# Shaping a minibinder for a protein-tyrosine-phosphatase

The surface we are looking at belongs to a protein-tyrosine-phosphatase from Actinomycetaceae, and it is mostly loops. One stretch runs from a pair of glutamates past a tyrosine and prolines. Another leads from a tryptophan across two glycines into a helix bearing both positive and negative charge. Our 68-residue minibinder covers this surface with two helices.

Here is the target: MTESATPAAYPGAGVVRALAERPRILVVCTGNICRSPMGEIVLRQRLREAGIDIAVASAGVSNEESGNPIYPPAQRTLTEHGYDLPDHHRAHRVTSDELENAGLILAMTTGHARAVRRLCRSLSLSLTNIHLWTEFALPEVGIAPEGVFGHGGVLSDDAGRASGRQHSSDFYYSSGEYDVPDPWGGSAREFEATLACVEAGSERLVELLRGNLPAAR

And here is the starting binder: MKLKDPKDNRFFRRSVEAYEKYVGTEEDDEWYRNFLETLDAQVPDEEEKRIIRREMEKVVRELRRLAR

The two are predicted to dock like this:
């Protein structure tokens, strides 16, 4: 007896389907001058090199840096590693349109993810496309099947119960094990560490998409 | 003529706090260069930029002295 092939369940299948429908990735950090533009630039270039036609943008959960360019040490680290900088980055706070149109929202930290969740809830948007960058960058975290807040995600209600009442502010103040390192105000060493995390996540995401998206037309 | 207090500038305050990690290390001079580049990029007013730079020079000198 031969069974017909069914779509295989694989890590990130939900991400692939969401991006097939809405081919836009939004990367989010606090001020949109360090981590999120680094993620945007690296991921956009890696997708382009792979021939994958998905738009990438970045934004902040705060307007504190609005109008500012990418942090100059981040720019230097990117160019030293062969990345092309955009001509005119201006930091901005994430908009409702950006949240509505993204097939994938990548938060640089658990705090950023929670801020995005609050905004999405106020707009009655699904939370299943909110993921952490480290779900891709860190193999031990893994890609949450229904987003970071859904079943199996590191910020789900189930994760809190399994670890014993982790829905308090203590969970919010965790050690940062799920966070992309913040290089602001640091030296080259801090920026290299952030870039390595950004590159690992981009590589895994591109590998996922290249293996599972239909060929571009 | 009114001069703003550098301690009220968010970029200045955060920079002073960050510098304490690098003062006296091999990374001290690189950190200071990065500070100057960021100041130029984020503070368009030339008078404000000059005031912040001068105040940071004082902080750097004092912290380097204490780190020895």
């Amino acid at each position: 007896m031969t069974e017909s092939a069914t779509p295989a369940a694989y890590p990130g299948a939900g991400v692939v389907r969401a991006l097939a429908e809405r081919p836009r990735i939004l990367v989010v950090c606090t001020g949109n001058i360090c981590r999120s533009p680094m993620g945007e630039i690296v991921l956009r270039q890696r997708l382009r090199e792979a021939g994958i036609d998905i738009a990438v943008a970045s934004a902040g959960v705060s307007n504190e840096e609005s109008g500012n360019p990418i942090y100059p040490p981040a720019q230097r680290t990117l160019t030293e590693h062969g990345y092309d900088l955009p001509d005119h980055h201006r930091a901005h706070r994430v908009t409702s349109d950006e949240l509505e149109n993204a097939g994938l929202i990548l938060a640089m930290t658990t705090g950023h993810a929670r801020a995005v969740r609050r905004l999405c809830r106020s707009l009655s948007l699904s939370l299943t496309n909110i993921h952490l960058w480290t779900e891709f960058a860190l193999p031990e975290v893994g890609i949450a099947p229904e987003g970071v807040f859904g079943h199996g995600g590191v910020l789900s209600d189930d994760a809190g119960r399994a670890s014993g009442r982790q829905h308090s502010s203590d969970f919010y103040y965790s050690s940062g094990e799920y966070d992309v390192p913040d290089p602001w105000g640091g030296s080259a060493r801090e920026f290299e560490a952030t870039l390595a995390c950004v590159e690992a996540g981009s590589e895994r995401l591109v590998e996922l998409l290249r293996g599972n998206l239909p060929a571009a037309r | 003529m009114k001069l703003k207090d550098p301690k009220d500038n968010r970029f200045f305050r955060r920079s002073v706090e960050a510098y304490e990690k690098y003062v006296g290390t091999e990374e001290d001079d690189e950190w200071y260069r990065n500070f100057l580049e960021t100041l130029d990029a984020q503070v368009p007013d030339e008078e404000e930029k000059r005031i912040i730079r001068r105040e940071m020079e004082k902080v750097v000198r004092e912290l380097r002295r204490l780190a020895r």

Every structure and outcome we discuss is a computed prediction, untested by experiment.

Binder helix 1 reaches from the target's Glu65 across Trp184 to Glu190, while helix 2 runs from the target's Ser187 past Arg76 to Asn68. Each candidate is made from the best design so far and compared with it.

## R14W

We begin with R14W, which is predicted to weaken binding greatly. In helix 1, the binder's Arg14 rests against the target's Trp184. With tryptophan, the binder cannot be placed reliably, so we can only suspect that a rigid double ring fits poorly where a flexible chain lay.

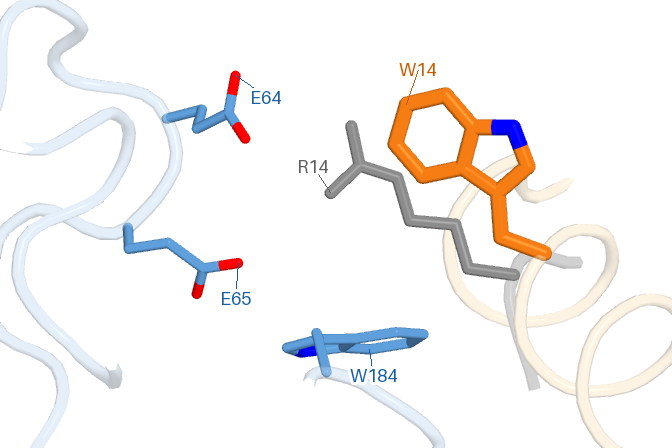
R14W laid onto the earlier pose, with the old side chain gray, the new one orange, and target residues Glu64, Glu65 and Trp184 blue. Each close-up shows one of several predicted models, with close polar atoms joined by dashes; the discussion ignores those that don't recur across predictions.

## S15D

S15D scores far below the starting design. The binder's Ser15, in helix 1, only grazes the target's Trp184, and aspartate yields no dependable arrangement of the complex. Shielding a charge from water beside that ring may be costly.

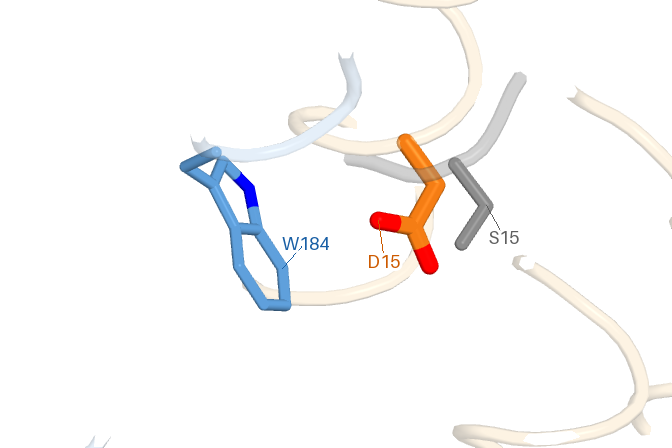
S15D beside the target's Trp184.

## Q42F

Over on helix 2, Q42F is predicted to strengthen binding. The binder's Gln42 touches the target's Asn68; phenylalanine keeps that contact and adds Ile33, Pro69 and Tyr71. Its ring probably suits this largely nonpolar patch better than an amide does. We carry Phe42 forward.

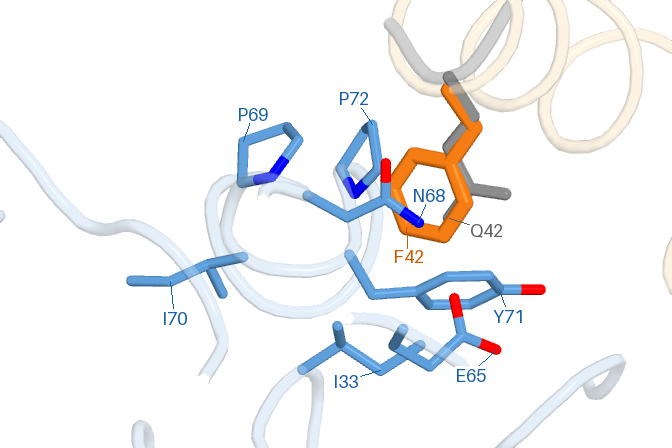
Q42F among target residues Ile33, Asn68, Pro69 and Tyr71.

## Y22K

With Y22K, predicted affinity is essentially unchanged. In helix 1, the binder's Tyr22 hydrogen-bonds to the target's Glu190 and Ser187 backbone. Lysine stays against target Gly186 and forms a salt bridge with Glu190, but leaves Ser187 and approaches the positive Arg189.

Elsewhere, binder Arg14 gains a salt bridge to target Glu65, binder Glu27 nears the target's like-charged Glu190, and binder Trp31 loses its hydrogen bond to the target's Gly185 backbone. Gains and costs seem to cancel, and Tyr22 stays.

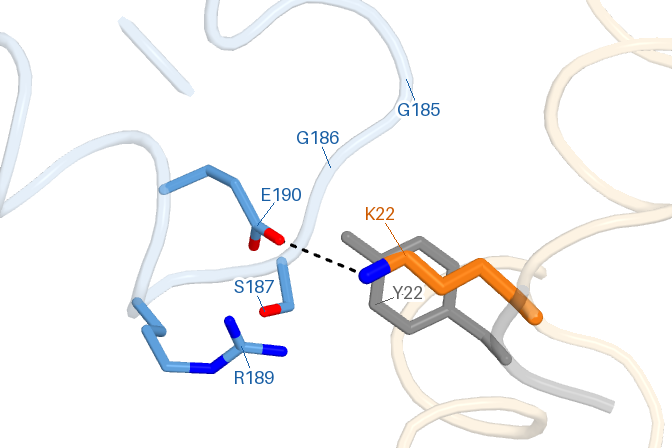
Y22K near target residues Gly186, Ser187, Arg189 and Glu190.

## R10I/Y22V/E27T

The combination R10I/Y22V/E27T brings a predicted loss. Binder position 10 gives up salt bridges to the target's Glu64 and Glu65, although binder Arg14 picks them up. The binder's Val22 and Thr27 lack their predecessors' hydrogen bonds around target Ser187, and binder Trp31 loses its backbone partner too. Thinner polar contact is a plausible cause, but we cannot blame any one replacement.

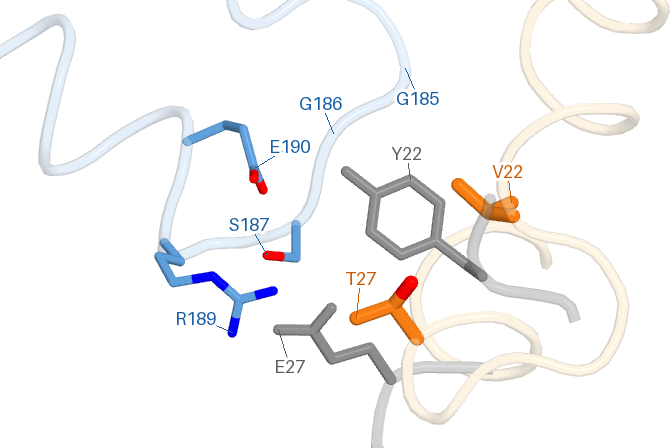
Y22V/E27T along the target's Gly185, Ser187 and Glu190.

## R14K

R14K scores about level with the best design so far and is not kept. Like arginine, the binder's Lys14 lies against the target's Trp184, while binder Arg10 adds a hydrogen bond to the target's Glu64 backbone. Either long, flexible, positive side chain appears to serve.

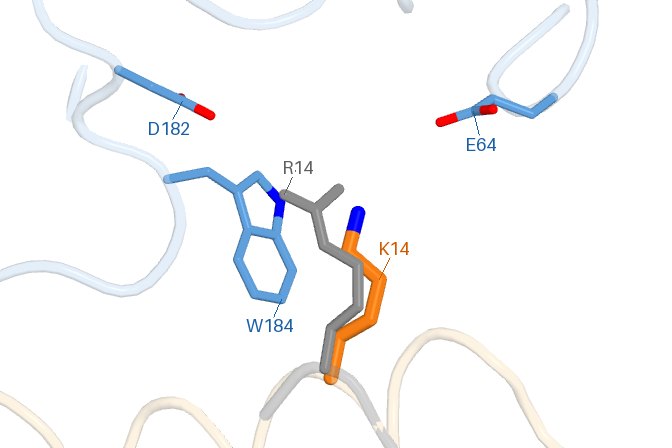
R14K with target residues Glu64, Asp182 and Trp184.

## T38Q

Next, T38Q is predicted to destabilize the complex severely. The binder's Thr38 sits in helix 2 against the target's Tyr71 and Pro72. Glutamine gives no trustworthy placement to inspect; perhaps it is too long for a spot so close to those rings.

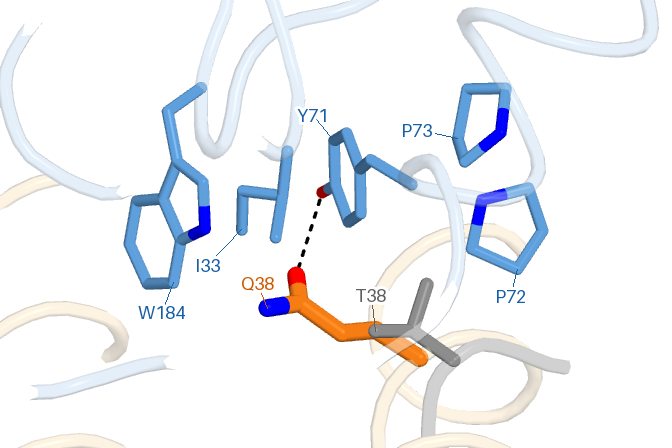
T38Q facing target residues Tyr71, Pro72 and Pro73.

## N9Y/Y22K/E27D

N9Y/Y22K/E27D brings a predicted gain. Binder position 9 makes no lasting target contact before or after. The binder's Lys22 again trades tyrosine's hydrogen bonds for a salt bridge to target Glu190. Early in helix 2, binder Asp27 still touches target Ser187, exchanging a hydrogen bond there for a salt bridge to Arg189. Binder Arg14 also gains a bridge to target Glu65.

Remember that Y22K alone made little difference. Aspartate may complete a complementary pair of charges, though its effect is not separated from that of N9Y. All three replacements go forward.

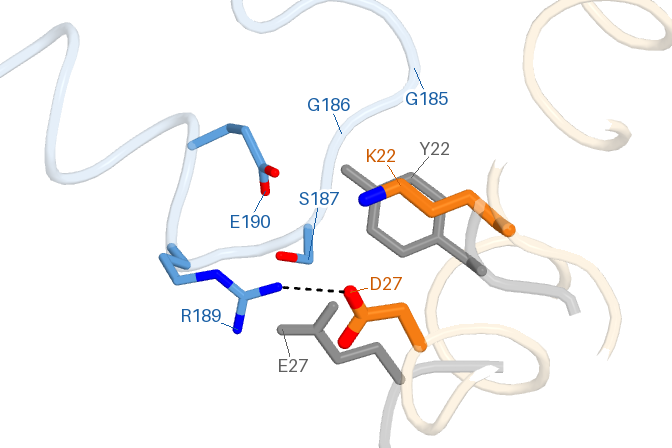
Y22K/E27D opposite target residues Ser187, Arg189 and Glu190.

## R10G/R14K/T38S

Predicted affinity is lower for R10G/R14K/T38S. The binder's Lys14 preserves the contacts with target Glu64, Glu65 and Trp184, and its Ser38 those with target Tyr71 and Pro72. Binder Gly10, however, loses touch with target Glu64. Glycine also tends to loosen helices, making it a reasonable suspect, but this candidate does not isolate it.

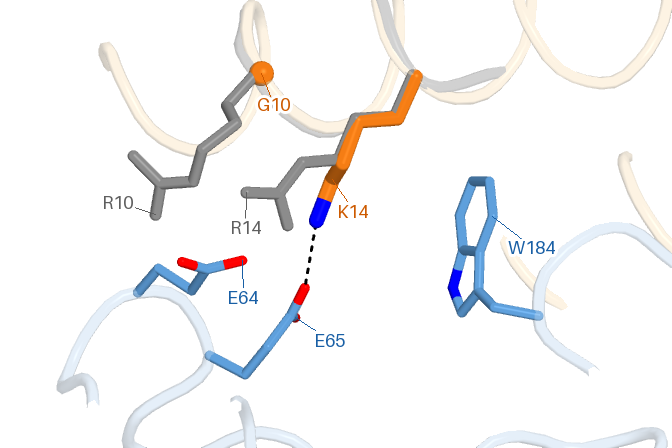
R10G/R14K near target residues Glu64, Glu65 and Trp184.

## K22E/E30F/N34H

For K22E/E30F/N34H, we see a large predicted loss. Beforehand, binder Lys22 pairs with target Glu190, while binder Glu30 and Asn34 hydrogen-bond to the target's Ala188 backbone and Arg76, respectively. The candidate has no reliable docked position. Repulsion from Glu190 and disrupted hydrogen bonds could both contribute.

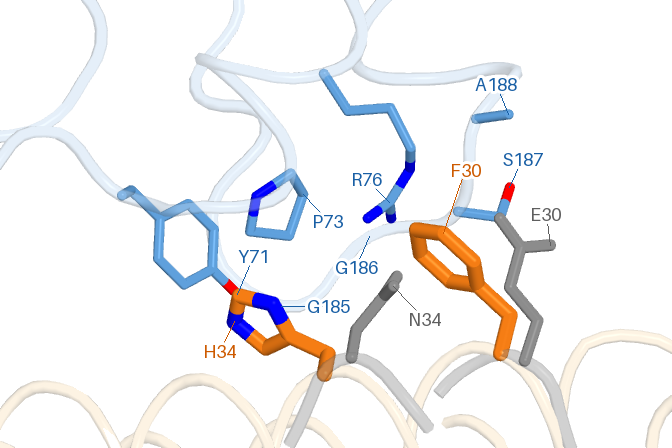
E30F/N34H laid onto the earlier pose, near target residues Pro73, Arg76, Ser187 and Ala188.

## E30K

The charge reversal E30K scores below the best design so far. In helix 2, the binder's Glu30 touches target Ser187 and bonds to the Ala188 backbone; lysine makes no persistent contact. Backbone NH groups at the start of a helix, where Ala188 sits, welcome a carboxylate, and lysine presumably cannot fill that role.

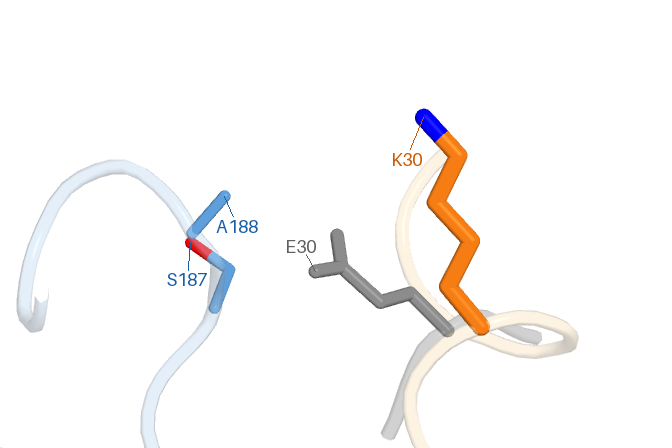
E30K beside the target's Ser187 and Ala188.

## K22H/D27L/N34M

K22H/D27L/N34M is predicted to weaken binding sharply. The binder's His22 finds the target's Gly185 backbone, but the salt bridges from binder positions 22 and 27 to target Glu190 and Arg189 disappear. Binder Met34 still touches target Pro73, without asparagine's hydrogen bond to Arg76. The remaining contacts apparently cannot offset these combined polar losses.

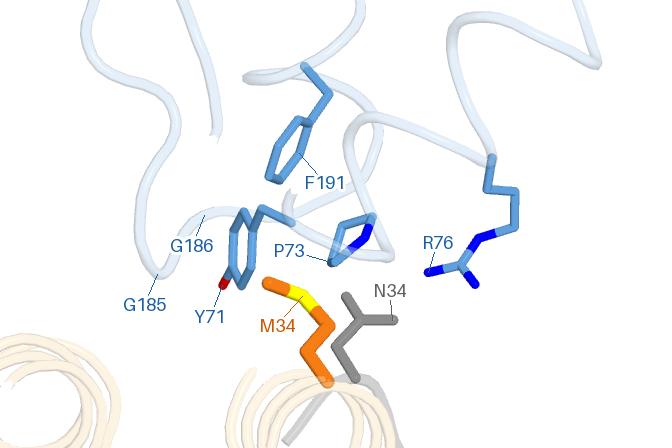
N34M among target residues Tyr71, Pro73 and Arg76.

## R10Y/R14H/S15M

Back on helix 1, predicted affinity is much lower with R10Y/R14H/S15M. Binder Tyr10 leaves target Glu64. Binder His14 loses the salt bridges to target Glu64 and Glu65 and only brushes Trp184, which binder Met15 now contacts. Removing positive charge beside the acidic loop probably hurts, although added bulk at position 15 may matter too.

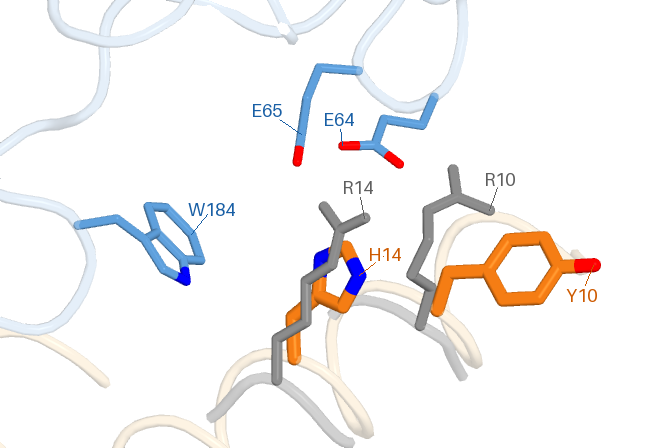
R10Y/R14H with target residues Glu64, Glu65 and Trp184.

## S15I

S15I scores far below the best design so far. The binder's Ser15 has no consistent target contact, whereas isoleucine meets the target's Tyr71 and Trp184. Binder Phe11 even gains contacts with target Ile33, Glu65 and Tyr71. These contacts do not explain the result. Taken with S15D, it suggests that this position needs a small residue.

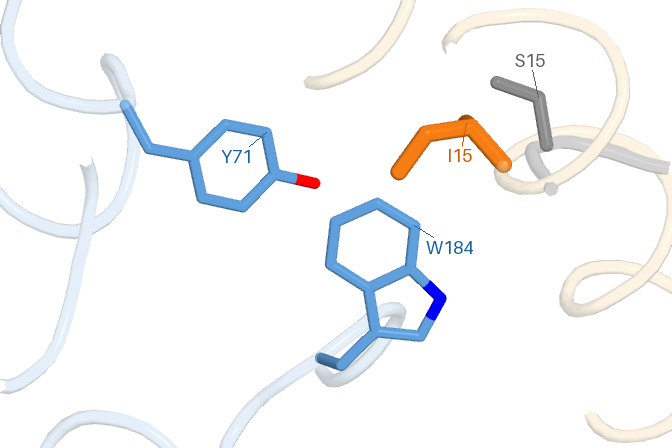
S15I near the target's Tyr71 and Trp184.

## F42L

F42L is predicted to destabilize the complex. The binder's Leu42 retains the target's Asn68, Pro69 and Tyr71 but misses Ile33. New hydrogen bonds from binder Lys22 and Asp27 to target Ser187 do not make up the difference. Phenylalanine's reach seems valuable, since neither leucine nor glutamine contacts Ile33.

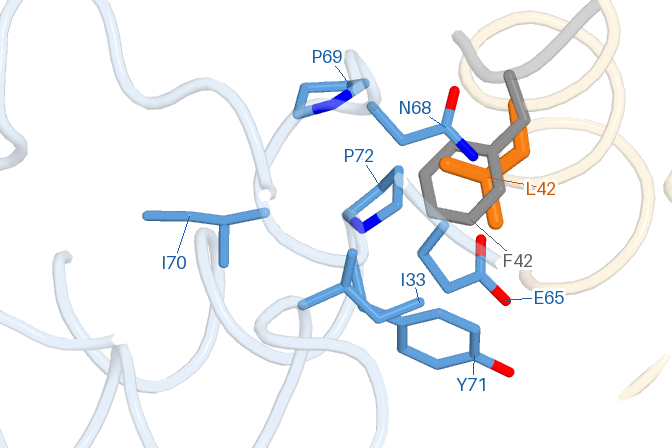
F42L among target residues Ile33, Asn68, Pro69 and Tyr71.

## K7G

K7G leaves predicted affinity about where it was. In helix 1, the binder's Lys7 hydrogen-bonds to the target's Ser66 backbone, and glycine gives this up. That bond may be worth little, perhaps because water can substitute. Lys7 stays.

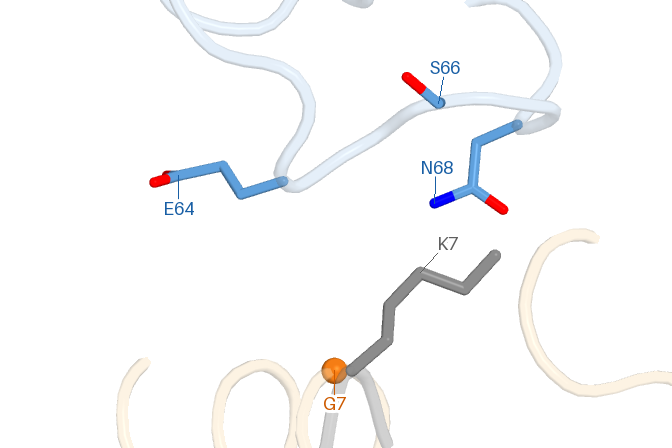
K7G near target residues Glu64, Ser66 and Asn68.

## K7T/K22Q/E26D

K7T/K22Q/E26D produces a large predicted loss. Binder Thr7 loses the bond to target Ser66, and binder position 26, in a loop, loses a glancing contact with target Arg189. Binder Gln22 bonds to the target's Gly185 backbone instead of pairing with Glu190. Because K7G was tolerated, suspicion falls on the missing salt bridge, though the other replacements may contribute.

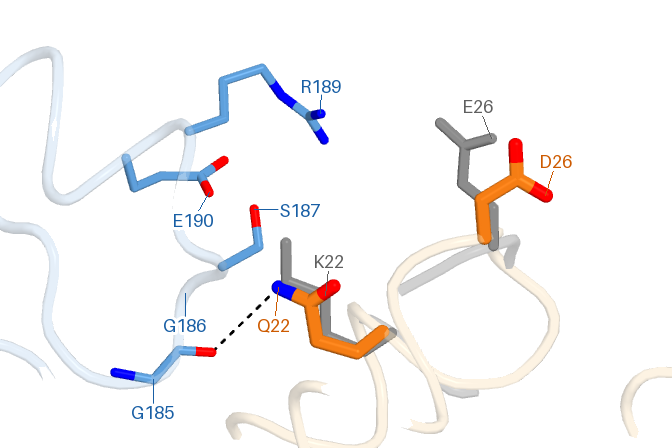
K22Q/E26D near target residues Gly185, Arg189 and Glu190.

## D27L/E30Q/N34Y

D27L/E30Q/N34Y is predicted to weaken binding greatly. The original helix 2 residues make polar links to the target's Arg189, Ala188 backbone and Arg76. No convincing complex emerges for the candidate, so we can only infer that removing negative charge while adding bulk suits this surface poorly.

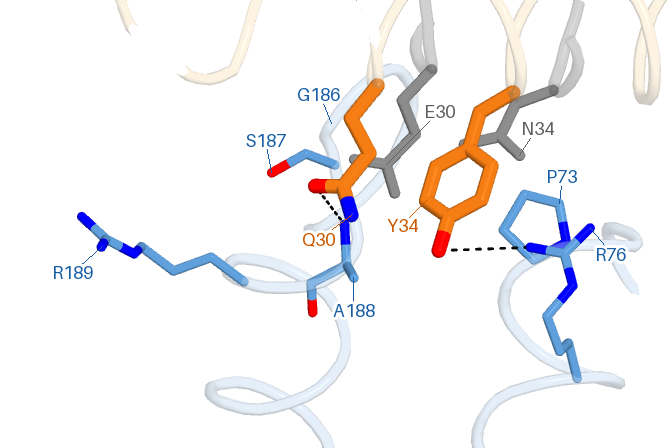
E30Q/N34Y with target residues Pro73, Arg76, Ser187 and Ala188.

## What this target wants from a binder

The best design overall carries N9Y/Y22K/E27D/Q42F. It scores far above the start, and its interface is modelled with confidence.

Here is its sequence: MKLKDPKDYRFFRRSVEAYEKKVGTEDDDEWYRNFLETLDAFVPDEEEKRIIRREMEKVVRELRRLAR

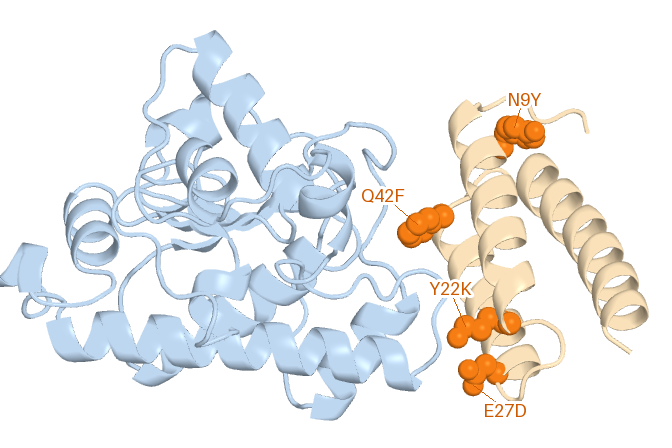
The whole final complex, with the target pale blue, the binder pale orange, and side chains that differ from the start as orange spheres.

So what do we take away? On binder helix 1, the predictions favor a long, positive side chain at position 14, arginine or lysine, lying against the target's Trp184 and pairing with Glu64 and Glu65. Binder Arg10 appears to support that region. They also favor binder Lys22 together with Asp27, opposite the target's Glu190 and Arg189, although that gain comes with Tyr9 included.

Along helix 2, they favor the binder's Glu30 for the target's Ala188 backbone, Asn34 for the target's Arg76, a compact Thr38 against the target's Tyr71 and Pro72, and an aromatic Phe42 reaching the target's Ile33. Of all the replacements, only Q42F shows a predicted gain on its own. The binder's Ala18, Trp31 and Glu37 also line the interface, but no candidate varies them.

The predictions argue against rings at binder position 14, larger residues at 15, glutamine at 38, positive charge at 30, and stripping polar contacts from 22, 27 and 34 together. And as S15I shows us, touching more of the target need not raise predicted affinity.